# An Antibody on the Arginine-Rich Face of a Bacterial Acylphosphatase

A phenylalanine on a helix marks the center of this site: an aromatic ring in a neighborhood crowded with arginines. It belongs to an acylphosphatase from Anaerotruncus, one of a family of small enzymes that hydrolyze acyl phosphates. The binder is an antibody Fv, with a heavy chain (H:) and a light chain (L:), each numbered sequentially. Residues without a prefix are the target's.

Target: MQKIRWYVLVSGRVQDVGFRFFSRCLALLGGLTGWVRNRPDGRVELEIQGPQDRVNTFLRRMKKGTRRVQVETVETEPRETLPNEKHFIVRYDDI

Starting binder: VH: QVQLVQSGAEVKKPGSSVKVSCKASGGTFSNYLISWVRQAPGQGLEWMGGIIPKVDDTNYAQKFQGRVTITADESTSTAYMELSSLRSEDTAVYYCARSLSPDHPNVMGVWGQGTTVTVSS VL: QSVLTQPPSVSEAPRQRVTISCSGSSSNIGSLVINWYQQLPGKAPKLLIYYDDKRASGVSDRFSGSKSGTSASLAISGLQSEDEADYYCAAYDFNLDAFVFGGGTQLTVL

The two are predicted to dock like this:
């Protein structure tokens, strides 16, 4: 299957509620690669790569959120795929 | 070594609800996918839904949407499955299962002993 | 009807080899990993093989898994009476957003 890659920027109640952990779990279920991190402005950003159908499932579940994660806006931008990417990485803030 | 211990057998009337518990001991719980799987007499395994306790994320198989509620209590490392509007077809053994590791949410690594629920009038 | 298709039963003589097939689709086995569970009579299921071909801790090397396209196989060599059980393949299905099991295969060692 042909892979796609999106940059995704998420607003809402999305920091300190387990969103990065949730995103990693969803990525692992779908066999997807990429990364996720908190932004200083309170939003969360991520890149997600894989077959289009599996990426679409990831985005749908992410947008739905959880009882603790409340997603309000989702912005997406296409990105070029990265060859040989094997993992989905949670990037923590280094303070 | 983690063990999952489920609540005891239940006998229920049609139209009622059942709530089965699943307690983890000897290991961690919140960072795992906890699934509920049932098996009717002489039948195969059927996934009902699951929860990621750390984020309180639930996902249910379409067949059970609206009748099943899965919850977790992180302080007691216990998950619960409640099935409402019971019918005779819900007679089954209900299993909980924890994922193999936080990195293998797609693998049911540890299983509870099962809870028999009998629905009869 | 199971999303993953397995033969209902297989049988083979002691010390022989048997395979159990599992057929799925591109939304599950064809794109994602397959796992295998063993269920001894009267017992809970137990993880046997995960990620197509990896044996769970404590599982004999008589058990092996493989996958090709949308089909997977569990092979058991050197059959013993203790191998009599039901065997289930399982995978995540990204269209259903759910885990799916095969219908199960009852193994008899004659």
């Amino acid at each position: 299957m042909q892979k796609i890659r999106w940059y995704v920027l998420v607003s809402g109640r999305v920091q300190d509620v387990g969103f990065r952990f949730f995103s990693r779990c969803l990525a692992l279920l779908g066999g997807l690669t990429g990364w996720v991190r908190n932004r200083p402005d309170g939003r969360v950003e991520l890149e997600i790569q894989g077959p289009q159908d599996r990426v679409n499932t990831f985005l749908r579940r992410m947008k739905k959120g959880t009882r603790r994660v409340q997603v309000e806006t989702v912005e997406t931008e296409p990105r070029e795929t990265l060859p040989n990417e094997k993992h989905f990485i949670v990037r923590y803030d280094d303070i | 070594q983690v063990q999952l211990v489920q609540s005891g057998a239940e006998v229920k009337k049609p139209g009622s609800s059942v709530k089965v518990s699943c307690k983890a001991s000897g290991g961690t719980f919140s960072n795992y996918l906890i699934s509920w799987v049932r098996q009717a007499p002489g039948q195969g395994l059927e996934w009902m839904g699951g929860i990621i306790p750390k984020v309180d994320d639930t996902n249910y198989a379409q067949k059970f949407q609206g009748r099943v509620t899965i919850t977790a209590d992180e302080s007691t490392s216990t998950a619960y499955m409640e099935l409402s509007s019971l019918r005779s077809e819900d007679t089954a053994v209900y299993y909980c299962a924890r994922s193999l590791s936080p990195d293998h949410p797609n693998v049911m690594g540890v299983w509870g002993q099962g809870t028999t629920v009998t629905v009869s009038s | 009807q199971s999303v993953l298709t397995q033969p209902p039963s297989v049988s083979e003589a002691p010390r022989q080899r048997v395979t159990i097939s599992c057929s799925g689709s591109s939304s599950n086995i064809g794109s994602l990993v397959i796992n295998w569970y063993q269920q001894l009579p009267g017992k809970a299921p137990k993880l046997l093989i995960y990620y197509d071909d990896k044996r769970a801790s404590g599982v004999s090397d008589r058990f092996s898994g493989s996958k090709s396209g949308t089909s997977a196989s569990l092979a058991i060599s050197g059959l013993q009476s203790e191998d009599e059980a039901d065997y289930y393949c399982a995978a995540y299905d990204f269209n259903l957003d759910a885990f799916v099991f095969g219908g199960g295969t009852q193994l008899t060692v004659l």

The phenylalanine is F21. In the starting model, H:N31, H:I52 and H:K54 packed against it. Around it, acidic side chains paired with arginines: H:D56 with R67, H:D57 with R61, H:D103 with R24, and L:D97 with R60 and R61. H:P105 and L:Y92 covered the greasy patch at L29, while L:F94 lay on D53 and R54. Structures and binding verdicts alike were computed; nothing here was measured. Each mutant was compared with the reference, the best design up to that point.

## 1. H: I to F at position 34, L: N to L at position 95

This double mutant, with one replacement in CDR-H1 and one in CDR-L3, was predicted to bind more tightly than the starting binder, and it became the reference. Neither original residue had a steady contact with the target, and neither newcomer gained one. The contacts therefore do not explain the improvement, nor can it be assigned to either replacement.

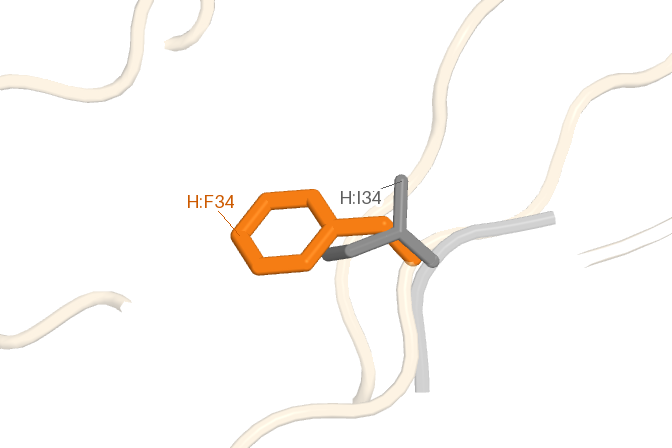
H: I to F at position 34, with the old side chain gray and the new one orange; no target residue, which would be blue, lies close enough to be drawn. Here and below, any dashes link polar atoms that lie close in one sampled model; a bond that most other predictions lack is treated as absent in the text.

## 2. H: V to I at position 55, H: D to N at position 57

The two replacements, both in CDR-H2, were together predicted to be deleterious, and the reference stayed as it was. H:V55 had packed on G18, F22, T66 and V69, with a backbone hydrogen bond to T66. H:I55 kept G18 and F22 and added F21, but lost the rest. H:N57 still packed on F22 and T66 without the salt bridge to R61. Losing that charge pair probably hurt, though the two changes cannot be separated. A new hydrogen bond from L:Y92 to R61 did not rescue the mutant.

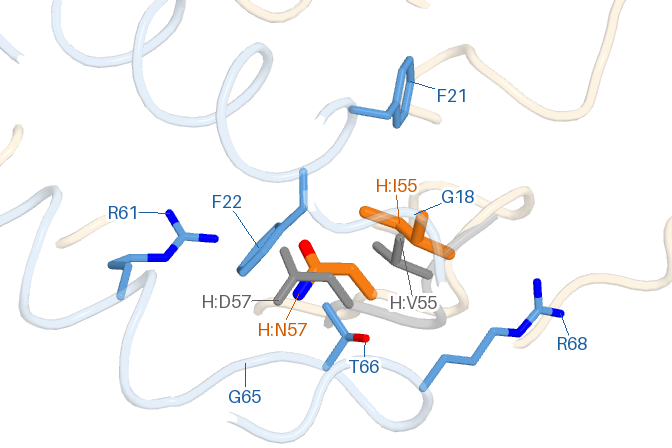
H: V to I at position 55 and H: D to N at position 57, near target residues F21, F22, R61 and T66.

## 3. H: P to E at position 102

In CDR-H3, this replacement was predicted to be beneficial, and the mutant became the reference. H:P102 had only grazed F21, R24 and L28; H:E102 touched R24 and L28 just as lightly, and L:F99 lost its packing on L29. A negative charge near R24 may have helped, although no salt bridge was modelled here.

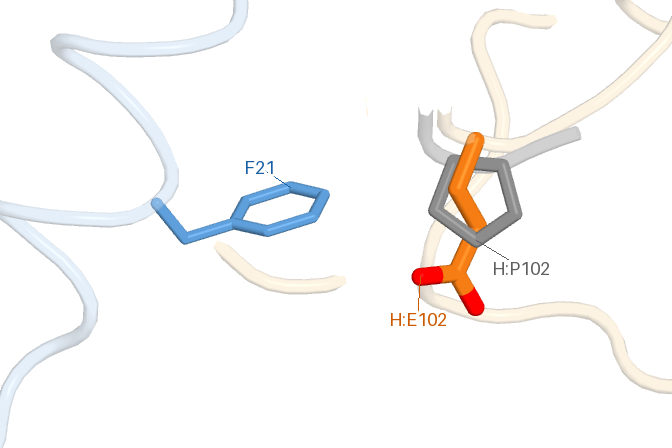
H: P to E at position 102, with target residue F21.

## 4. L: F to V at position 94

This CDR-L3 mutant was predicted to bind more weakly, so the reference was kept. L:F94 had packed on D53 and R54, and its backbone had hydrogen-bonded to T57. L:V94 retained only the packing on R54. The likely reason is size: valine is smaller than phenylalanine and has no aromatic ring to spread over the surface.

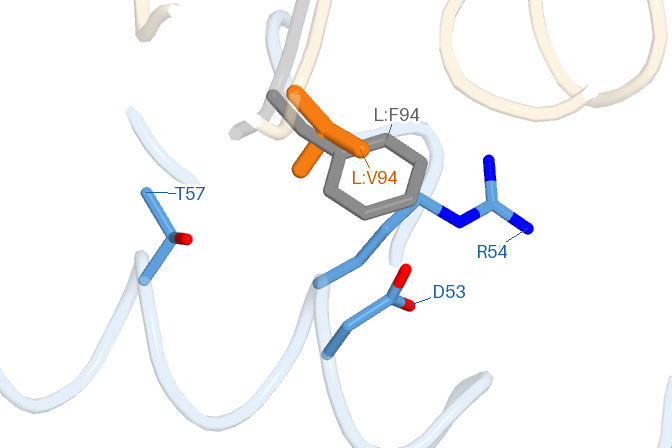
L: F to V at position 94, near target residues D53, R54 and T57.

## 5. L: Y to R at position 92

Also in CDR-L3, this replacement was predicted to be neutral, and the reference did not change. L:Y92 had packed on L29. L:R92 gave that up and brought its positive charge close to R61, a like charge. Meanwhile H:L33 began to pack on L29, which may have offset the loss.

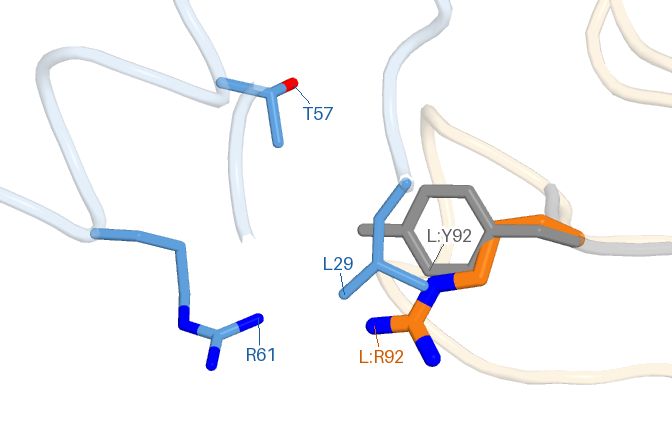
L: Y to R at position 92, near target residues L29, T57 and R61.

## 6. L: Y to E at position 92

At the same position, glutamate was predicted to be strongly deleterious, and the reference stood. The packing of L:Y92 on L29 was the contact at stake, but the mutant's modelled pose was too uncertain to show what replaced it. An acid near R61 might have been expected to suit the site. Since arginine here was neutral, the mere presence of a charge does not account for the result, which remains unexplained.

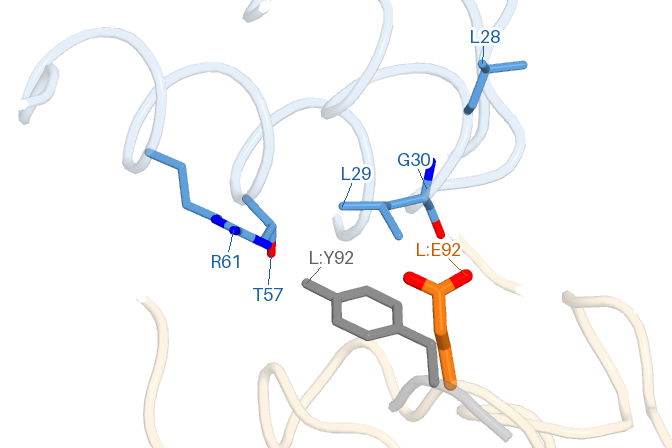
L: Y to E at position 92, near target residues L28, L29 and R61.

## 7. L: F to K at position 94

Lysine at this CDR-L3 position was predicted to bind far more weakly, leaving the reference in place. L:F94 had supplied the packing on D53 and R54 and the backbone hydrogen bond to T57. No reliable pose emerged for the mutant, so its own contacts cannot be read. A plausible reason is that lysine swaps an aromatic ring for a positive charge beside an arginine.

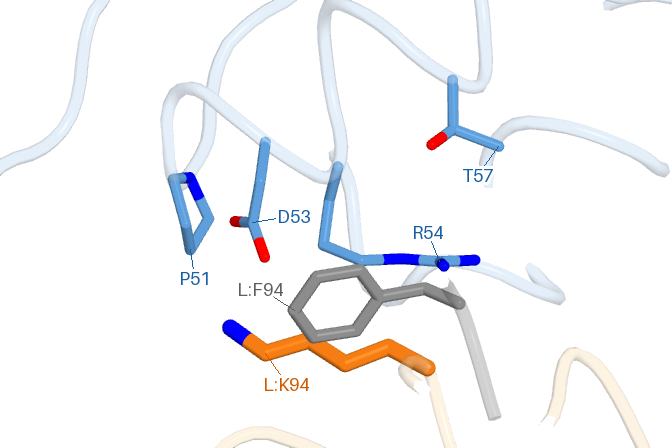
L: F to K at position 94, near target residues P51, D53, R54 and T57.

## 8. L: N to K at position 28

This replacement in CDR-L1 was predicted to be beneficial, and the mutant became the reference. Neither L:N28 nor L:K28 held a steady contact with the target. The differences lay elsewhere: L:F94 gave up D53 and packed on L26, L29 and G30, while L:L32 lost G30 and R54. Greasier surroundings for the phenylalanine may have contributed, but how the lysine would bring this about is unclear.

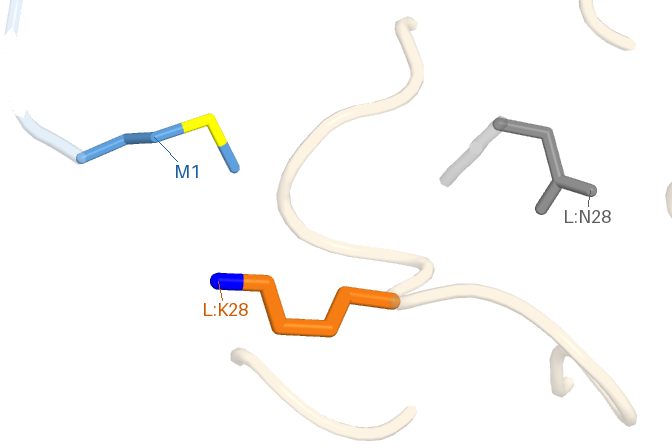
L: N to K at position 28, with the old binder laid onto the new pose and target residue M1 drawn.

## 9. H: D to Y at position 56

In CDR-H2, tyrosine for aspartate was predicted to be neutral, and the reference was retained. H:D56 had packed on R67 and formed a salt bridge with it. H:Y56 lost the charge pairing but still packed on R67. The larger aromatic side chain may have made up for the missing charge.

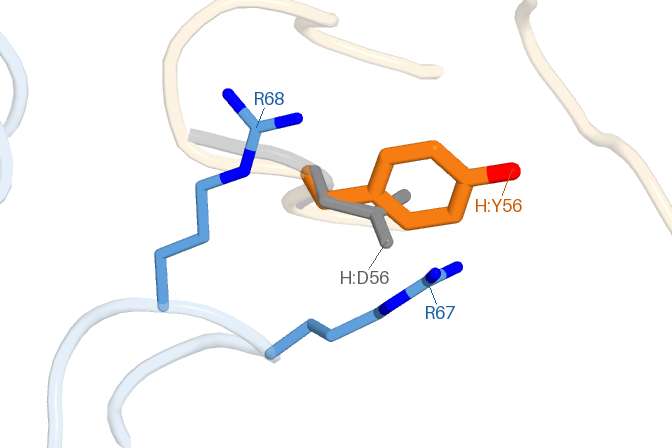
H: D to Y at position 56, near target residues R67 and R68.

## 10. L: Y to F at position 92

This CDR-L3 replacement was predicted to make no real difference, and the reference remained. Both L:Y92 and L:F92 packed on L29. The two side chains differ only by a hydroxyl group, which apparently mattered little to predicted binding.

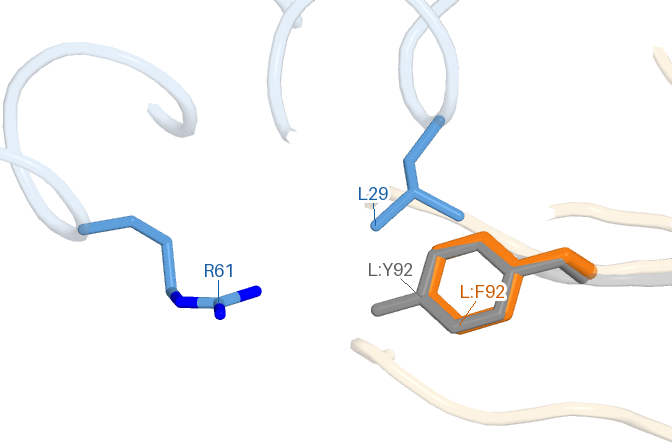
L: Y to F at position 92, near target residues L29 and R61.

## 11. H: N to P at position 106

Proline at this CDR-H3 position was predicted to be strongly deleterious, so the reference was unchanged. H:N106 had only brushed L28 and L29, and H:P106 had no steady contact at all. So slight a loss does not explain so large an effect. The whole binder was modelled in a different pose, which suggests the damage went beyond this one side chain.

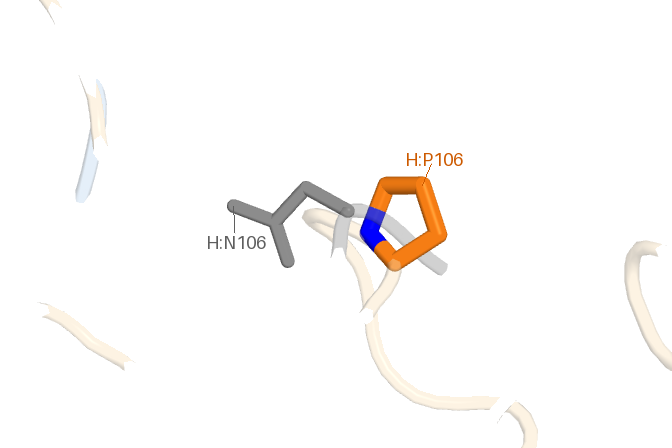
H: N to P at position 106, with the old binder laid onto the new pose; no target residue is close enough to be drawn.

## 12. H: D to N at position 57, L: Y to S at position 92

This pair, in CDR-H2 and CDR-L3, was predicted to bind more weakly, and the reference was kept. H:N57 preserved the packing on F22 and T66 but not the salt bridge to R61. L:S92 merely grazed L29, where L:Y92 had packed. L:F94 gained packing and a backbone hydrogen bond at R61, evidently without full compensation. Lost charge and lost bulk are both likely causes, and the mutant does not separate them.

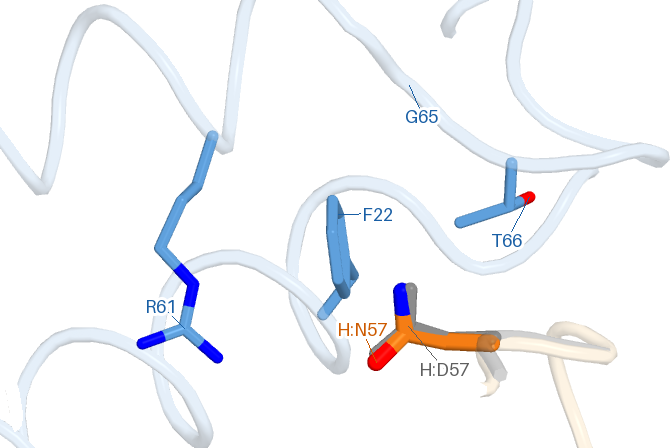
H: D to N at position 57, near target residues F22, R61, G65 and T66.

## 13. H: D to Y at position 103

In CDR-H3, this replacement was predicted to be neutral, and the reference did not move. H:D103 had formed a salt bridge with R24. H:Y103 packed on R24 and hydrogen-bonded to it, while neighboring H:E102 took up a salt bridge with the same arginine. R24 thus kept an acidic partner, which may be why little changed.

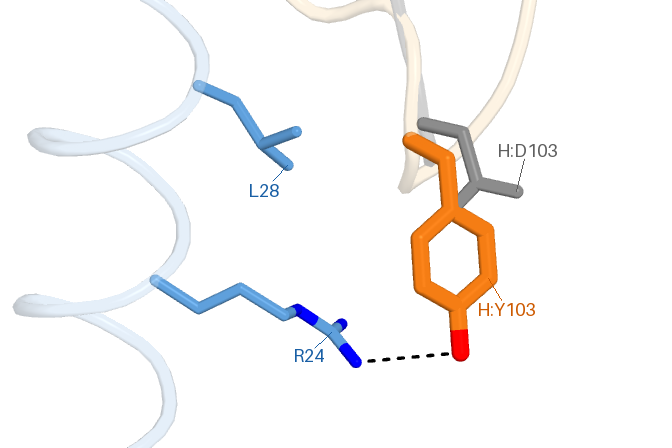
H: D to Y at position 103, near target residues R24 and L28.

## 14. H: D to G at position 56

Glycine at this CDR-H2 position was predicted to bind far more weakly, and the reference stayed. H:D56 had packed on R67 and paired with its charge; H:G56 hardly met it. Because tyrosine had been neutral here, the likelier problem is the absence of any side chain to cover R67, not the loss of charge alone.

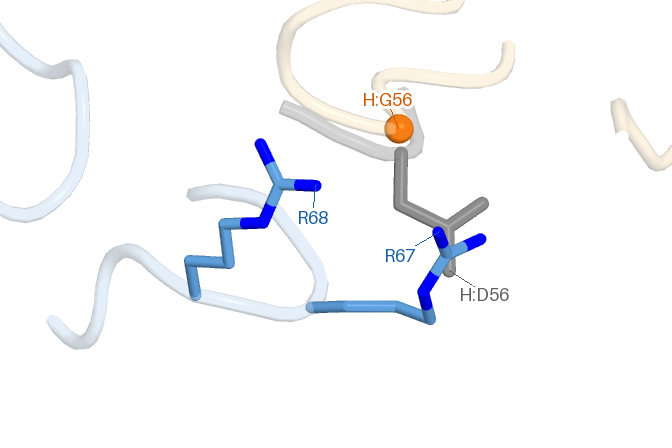
H: D to G at position 56, near target residues R67 and R68.

## 15. H: D to E at position 56

Glutamate at the same position was predicted to be neutral, and the reference was not replaced. H:D56 had engaged R67 alone, whereas H:E56 packed on and formed salt bridges with both R67 and R68. The negative charge was preserved, but the longer reach brought no predicted gain.

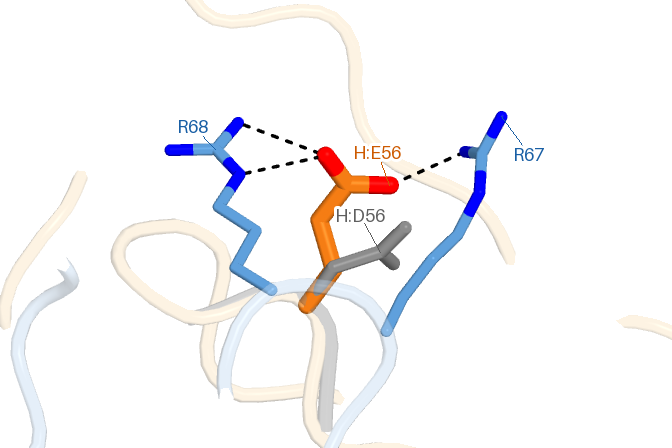
H: D to E at position 56, near target residues R67 and R68.

## The best design

The mutant from trial 8 remained the best. It carries H:F34, H:E102, L:K28 and L:L95, and is predicted to bind far more tightly than the starting binder.

Final binder: VH: QVQLVQSGAEVKKPGSSVKVSCKASGGTFSNYLFSWVRQAPGQGLEWMGGIIPKVDDTNYAQKFQGRVTITADESTSTAYMELSSLRSEDTAVYYCARSLSEDHPNVMGVWGQGTTVTVSS VL: QSVLTQPPSVSEAPRQRVTISCSGSSSKIGSLVINWYQQLPGKAPKLLIYYDDKRASGVSDRFSGSKSGTSASLAISGLQSEDEADYYCAAYDFLLDAFVFGGGTQLTVL

In its confidently modelled interface, L:L95 packs on D53 and R54, and the framework residue H:E74 forms a salt bridge with R68.

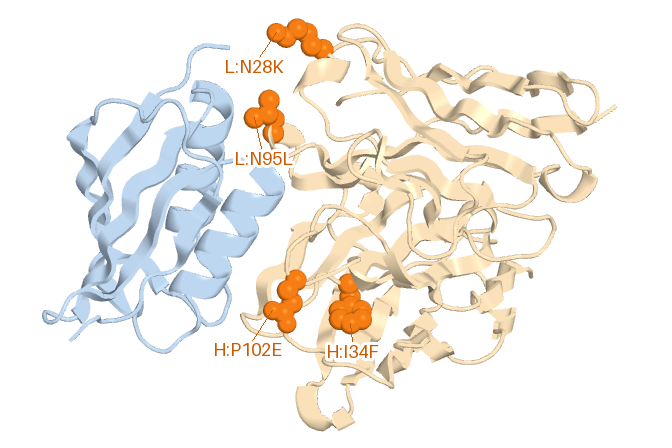
The whole final complex, with the target pale blue, the binder pale orange, and the side chains that differ from the start shown as orange spheres.

## What this target wants from a binder

The predictions favor a binder that covers the greasy helix surface and meets the surrounding arginines with well-placed partners. At H:56, they favor a side chain that reaches R67: aspartate, glutamate and tyrosine were equivalent, and glycine was poor. At H:57, aspartate looks worth keeping for R61, although asparagine was tried only alongside other changes. For the same reason, the case for valine over isoleucine at H:55 is unproven.

Near R24, glutamate was preferred to proline at H:102, and with it in place H:103 accepted aspartate or tyrosine. At L:94, phenylalanine was favored over valine and, more strongly, over lysine. L:92 accepted tyrosine, phenylalanine or arginine but not glutamate, a warning that an acid near an arginine is not automatically welcome. Proline at H:106 is best avoided.

Lysine at L:28 and the joint change at H:34 and L:95 were also favored, for reasons the contacts leave open. H:N31, H:I52 and H:K54, which pack on F21, were never varied, so their importance is inferred from the models alone.